An antibody Fv against an ArsR family transcriptional regulator

The starting design was an antibody Fv that sat across a short loop and the neighbouring helices of its target, an ArsR family transcriptional regulator from Actinomycetes. Every structure and every shift in binding described here came from computation, with no experimental confirmation.

The target sequence: MPDVDVFTALANPTRREVLRLLREDGPHPVNRLAGRFDMRRPSFSEHLRLLKDAGLVTERRDGRERVYSLRAEPLHELAGWLAPYESFWSARLGDLAALLEAEDD

The starting design: VH: QVQLVQSGAEVKKPGSSVKVSCKASGGSFSSHSINWVRQAPGQGLEWMGGIYPAEDYTNYAQKFQGRVTITADKSTSTAYMELSSLRSEDTAVYYCARPLEIGDIKLAGWGVWGQGTTVTVSS VL: QSVLTQPPSASGTPGQRVTISCSGSSSNIGIPVVNWYQQLPGTAPKLLIYDNKKRPSGVPDRFSGSKSGTSASLAISGLQSEDEADYYCAAYDNSLDENVFGGGIKLTVL

Numbering runs sequentially along each chain, not by an antibody scheme, and VH or VL marks the binder's residues.

At the centre lay target Asp38. VH Ser33 and Tyr52 hydrogen-bonded to it, VH Pro99 rested against it, and VH Lys106 paired with it backbone to backbone. Nearby, target Arg40 lay against VH Tyr52 and Tyr57 and formed a salt bridge with VH Glu55. VH Ile105 covered a patch made of target Pro13, Glu17 and Phe37, while target Arg36 met VH Ala108, VL Val33 and VL Asp51. Each variant was built on the best design so far, the incumbent, and compared with it.

1. We begin with VH Ser33 to Val in CDR-H1 and VH Tyr57 to Gln in CDR-H2. The variant ranked far worse and was dropped. It could not be placed reliably on the target, so we can reason only from the old contacts. Valine lacks the hydroxyl that bonded to target Asp38, and glutamine has no ring to lay against target Arg40. Either loss may have mattered.

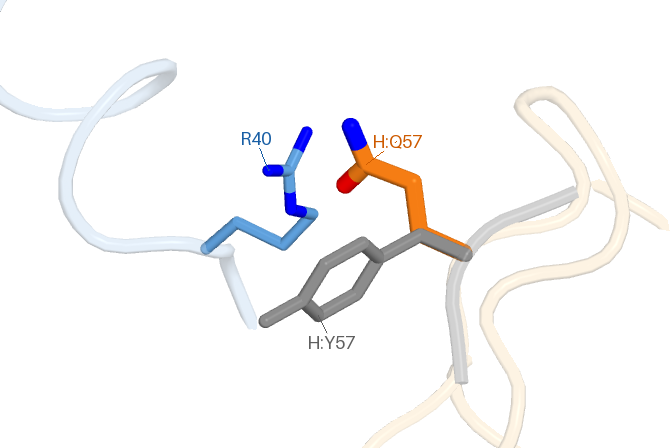
VH Tyr57 to Gln beside target Arg40, overlaid on the earlier pose, with the old side chain gray, the new one orange and the target blue. The close-ups each come from a single predicted structure, whose polar contacts are dashed; the text goes by what most predictions agree on, which may be fewer bonds.

2. Next came VH Glu55 to Trp in CDR-H2 with VH Ile105 to Asp in CDR-H3. The pair was predicted to be very harmful, and no dependable pose emerged. The glutamate had supplied the salt bridge to target Arg40 and a hydrogen bond to target Ser43. Tryptophan removed that charge, while aspartate brought one to a largely nonpolar patch beside target Glu17. Both were plausible causes.

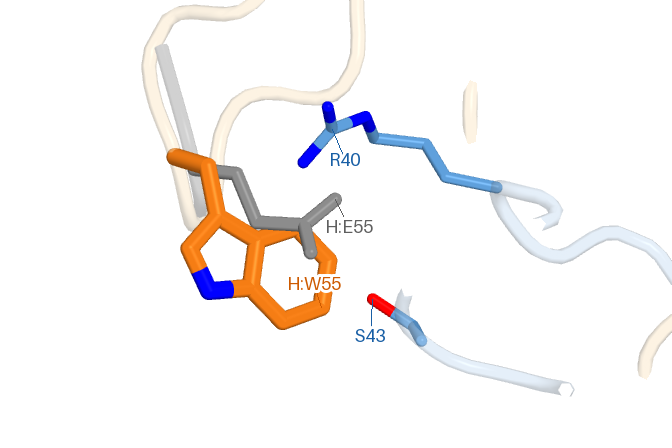
VH Glu55 to Trp, overlaid on the earlier pose, with target Arg40 and Ser43.

3. VH Ile105 to Val was tried alone. It ranked better and became the incumbent. Valine, one carbon smaller but still branched and nonpolar, touched target Pro13, Glu17 and Phe37 just as isoleucine had. Perhaps it fitted more comfortably, but the contacts did not explain the gain.

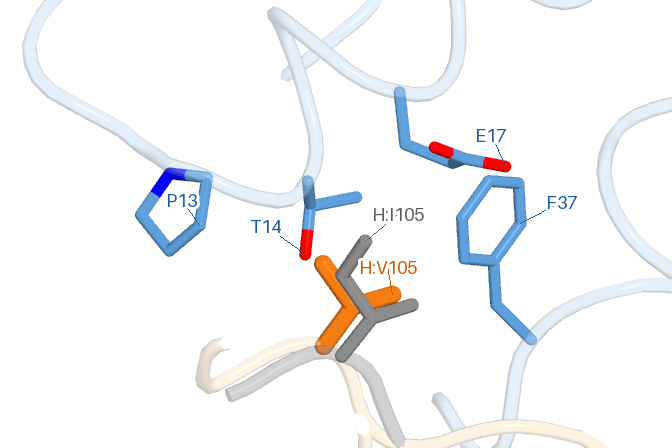
VH Ile105 to Val with target Pro13, Thr14, Glu17 and Phe37.

4. This variant combined VH Tyr57 to Ser with two CDR-H3 replacements, VH Pro99 to His and VH Leu107 to Trp. It was expected to reduce affinity sharply and was set aside. Yet the new contacts looked attractive: serine hydrogen-bonded to target Arg40, histidine did so to target Asp38, and tryptophan lay against target Glu17 and Arg36. In exchange, the tyrosine's packing on target Arg40 disappeared, as did that of VH Ala108 on target Arg36. The added bonds may not have repaid the lost packing and the proline's rigidity.

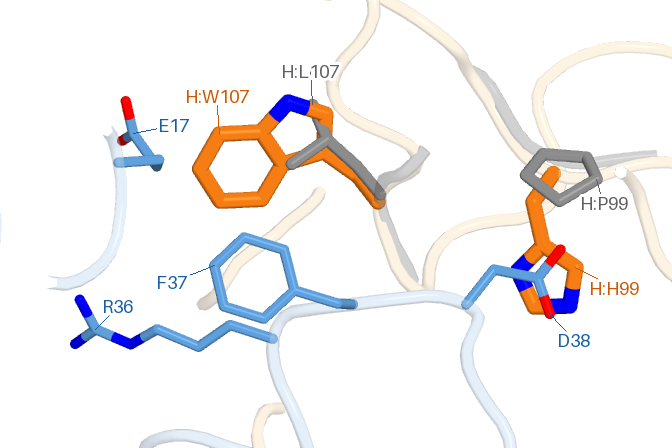
VH Leu107 to Trp and VH Pro99 to His with target Glu17, Arg36, Phe37 and Asp38.

5. VH Leu107 to Phe was paired with VL Tyr92 to His in CDR-L3. Together they were predicted to be helpful, and both were kept. Leucine had only grazed target Arg36, Phe37 and Asp38, whereas phenylalanine settled against target Glu17. The tyrosine had by now only brushed target Arg41, and histidine made no lasting contact. VH Ala108 again lost its packing on target Arg36, so that loss was evidently tolerable. The new ring contact was an appealing explanation, though neither replacement was tested alone.

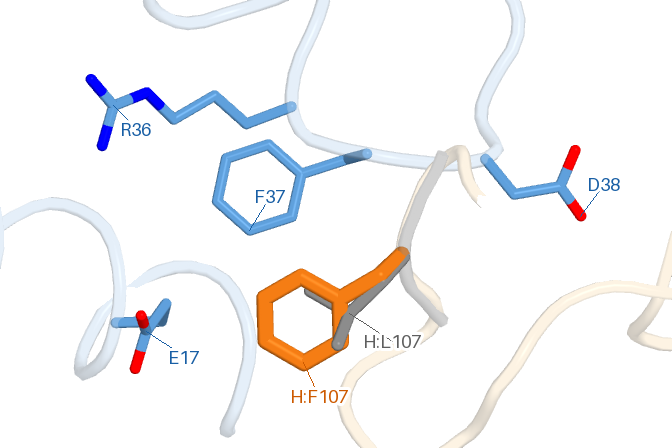
VH Leu107 to Phe with target Glu17, Arg36, Phe37 and Asp38.

6. VH Val105 to Ile and VH Phe107 to Leu restored two starting residues. This ranked worse, and the incumbent stood. Isoleucine covered the same patch as valine, while leucine gave up the ring's contact with target Glu17. Since VL His92 stayed in place, the valine and phenylalanine had value as a pair, although their shares remained unresolved.

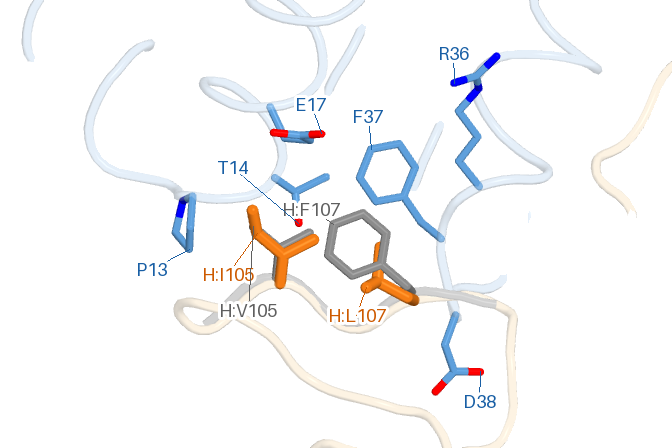
VH Val105 to Ile and VH Phe107 to Leu with target Pro13, Glu17, Arg36, Phe37 and Asp38.

7. In CDR-H2, VH Tyr52 to Trp came with VH Tyr57 to Phe. The pair was predicted to be harmless but offered no gain, and was not adopted. Tryptophan retained a hydrogen bond to target Asp38 and contact with target Arg40, though it no longer packed against target Asp38 or Met39. Phenylalanine still lay against target Arg40, suggesting that the ring mattered more than the hydroxyl at VH position 57.

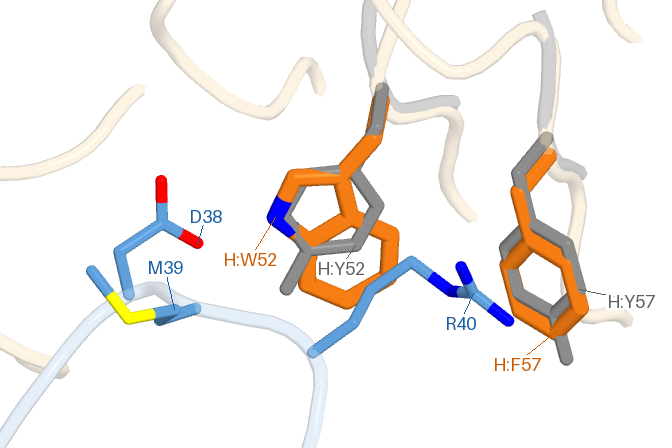
VH Tyr52 to Trp and VH Tyr57 to Phe with target Asp38, Met39 and Arg40.

8. Here the replacements were VH Ser33 to Tyr, VH Glu55 to Arg and VH Phe107 to Leu. The variant ranked far worse, with no trustworthy placement on the target. Tyrosine may have crowded target Asp38, arginine put a positive charge where target Arg40 had found a negative partner, and leucine presumably surrendered the contact with target Glu17. Their effects could not be separated.

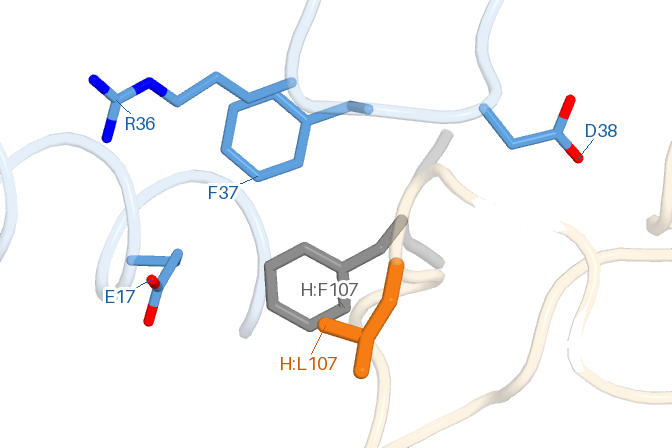
VH Phe107 to Leu, overlaid on the earlier pose, with target Glu17, Arg36, Phe37 and Asp38.

9. VH Gly103 to Trp, a single replacement in CDR-H3, was predicted to be very harmful. Glycine had scarcely reached target Pro13, and the variant had no reliable pose to inspect. There may have been no room for a large ring, or the loop may have needed a backbone shape that glycine adopts easily. A residue with little contact was not necessarily free to change.

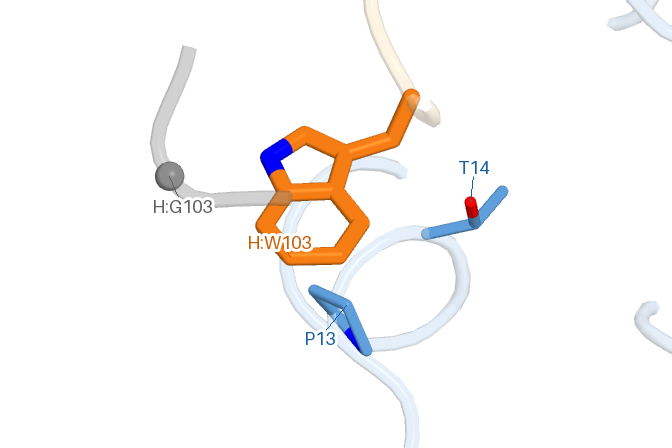
VH Gly103 to Trp, overlaid on the earlier pose, with target Pro13 and Thr14.

10. Further along that loop, VH Lys106 to Arg ranked about the same, so lysine stayed. Both residues bonded to target Asp38 backbone to backbone. An interaction of that kind does not directly involve the side chain, which probably explained why one long, positive residue could stand in for another.

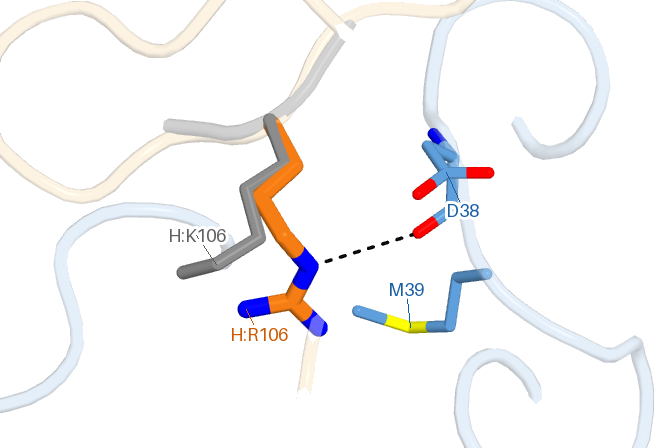
VH Lys106 to Arg with target Asp38 and Met39.

11. VH Val105 to Glu was combined with VH Phe107 to Leu. This was expected to reduce affinity greatly, and no convincing complex was obtained. The same leucine had accompanied isoleucine in variant 6 with a smaller penalty, which pointed to glutamate as the additional burden. Its charge would probably have been poorly accommodated against target Pro13 and Phe37, and repelled by target Glu17.

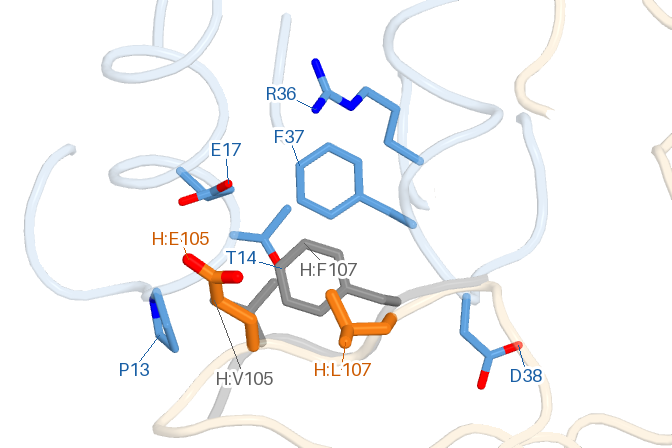
VH Val105 to Glu and VH Phe107 to Leu with target Pro13, Glu17, Arg36, Phe37 and Asp38.

12. VH Asp104 to Gly and VH Ala108 to Arg in CDR-H3 came with VL Val33 to Met in CDR-L1. The combination was expected to enhance affinity, and all three entered the incumbent. Arginine preserved alanine's backbone bond with target Arg36 and added hydrogen bonds to the backbone of target Gly35 and Phe37. Carbonyls near the end of a helix are natural partners for such a positive donor. Glycine relinquished most of the contact with target Pro13, and methionine stayed against target Arg36 but no longer Gly35. The arginine offered the most visible explanation, but its contribution was not isolated.

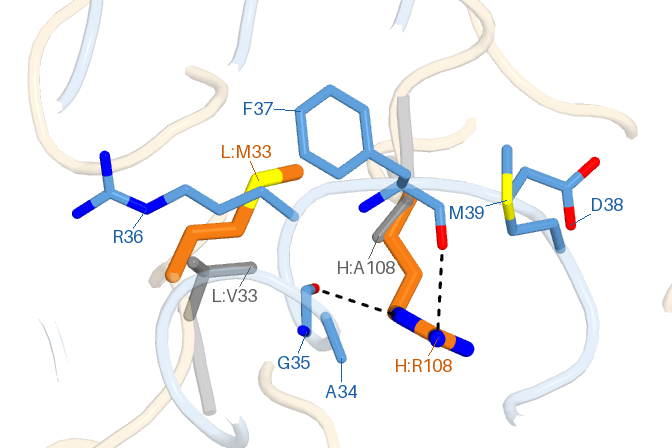
VH Ala108 to Arg and VL Val33 to Met with target Ala34 through Met39.

13. VH Val105 to Gln, VL Met33 to Thr and, in CDR-L2, VL Asn52 to Asp together ranked far worse. Glutamine hydrogen-bonded to the backbone of target Pro13 and touched target Thr14 and Phe37, but lost valine's packing on target Pro13 and Glu17. Threonine still met target Arg36, while aspartate lost the asparagine's faint contact with it. VH Arg108 also lost its backbone bond to that residue. The polar side chain at VH position 105 was one suspect among several.

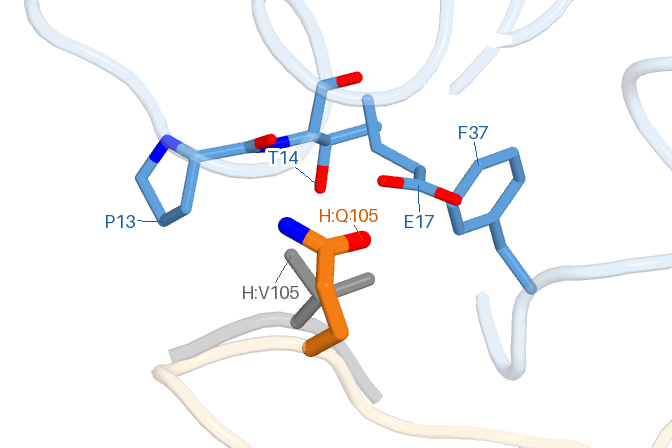
VH Val105 to Gln with target Pro13, Thr14, Glu17 and Phe37.

14. VH Val105 to Thr, on its own, was predicted to be very harmful, and valine remained. Threonine has nearly the same shape, with a hydroxyl in place of a methyl. It kept contact with target Glu17 and Phe37, but exchanged packing on target Pro13 for a hydrogen bond to its backbone. Elsewhere, VH Arg108 came against target Phe37, and VL Lys54 ended up near the likewise positive target Arg36. The likeliest reading was that the new bond did not repay the cost of taking a polar group out of water.

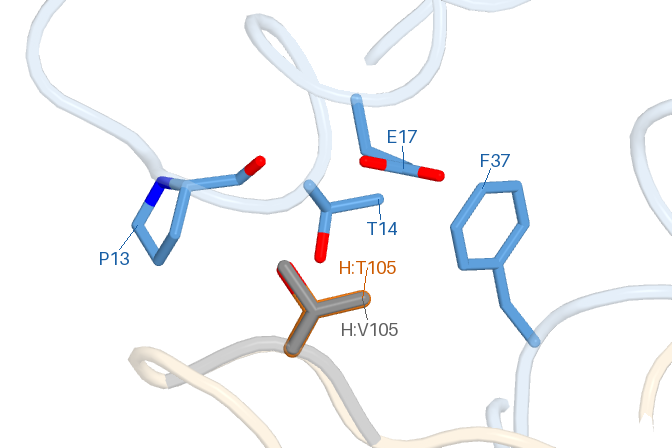
VH Val105 to Thr with target Pro13, Thr14, Glu17 and Phe37.

15. With VH Arg108 to Lys, predicted affinity was essentially unchanged, and arginine was retained. Lysine kept the backbone bond with target Arg36 and lay along target Gly35, Arg36 and Phe37 without arginine's side-chain hydrogen bonds. Those bonds therefore seemed dispensable when another long, positive side chain filled the space.

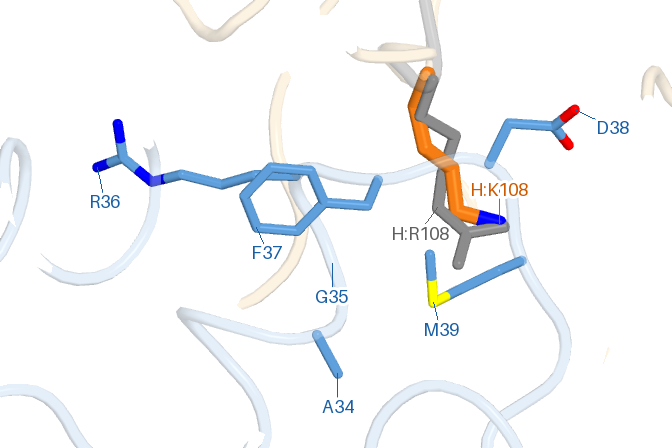
VH Arg108 to Lys with target Ala34 through Met39.

The best design overall was variant 12, which ranked far better than the start and had a confidently predicted interface. It carried VH Asp104 to Gly, Ile105 to Val, Leu107 to Phe and Ala108 to Arg, with VL Val33 to Met and Tyr92 to His.

Its sequence: VH: QVQLVQSGAEVKKPGSSVKVSCKASGGSFSSHSINWVRQAPGQGLEWMGGIYPAEDYTNYAQKFQGRVTITADKSTSTAYMELSSLRSEDTAVYYCARPLEIGGVKFRGWGVWGQGTTVTVSS VL: QSVLTQPPSASGTPGQRVTISCSGSSSNIGIPMVNWYQQLPGTAPKLLIYDNKKRPSGVPDRFSGSKSGTSASLAISGLQSEDEADYYCAAHDNSLDENVFGGGIKLTVL

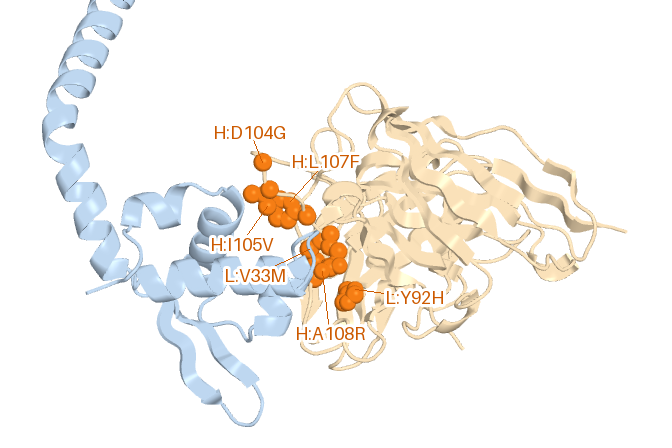
The whole final complex, with the target pale blue, the binder pale orange and the side chains that differ from the start as orange spheres.

So what did this target want from a binder? The predictions favored keeping the grip on its loop: small VH Ser33, VH Pro99 and the backbone of VH Lys106 at target Asp38, with aromatic rings at VH positions 52 and 57 and acidic VH Glu55 around target Arg40. Target Arg36 kept an acidic partner in VL Asp51. In CDR-H3, they favored phenylalanine at VH position 107 against target Glu17, and arginine or lysine at VH position 108 along target Gly35 to Phe37, though much of this evidence came from combined replacements.

The clearest preference was for a small, nonpolar side chain at VH position 105, where valine ranked above isoleucine and every variant with a polar or charged residue ranked far worse. The predictions also argued against bulk at VH Gly103 and, less directly, against enlarging VH Ser33 or removing the negative charge of VH Glu55. At the patch formed by target Pro13, Glu17 and Phe37, they favored nonpolar packing over an extra hydrogen bond.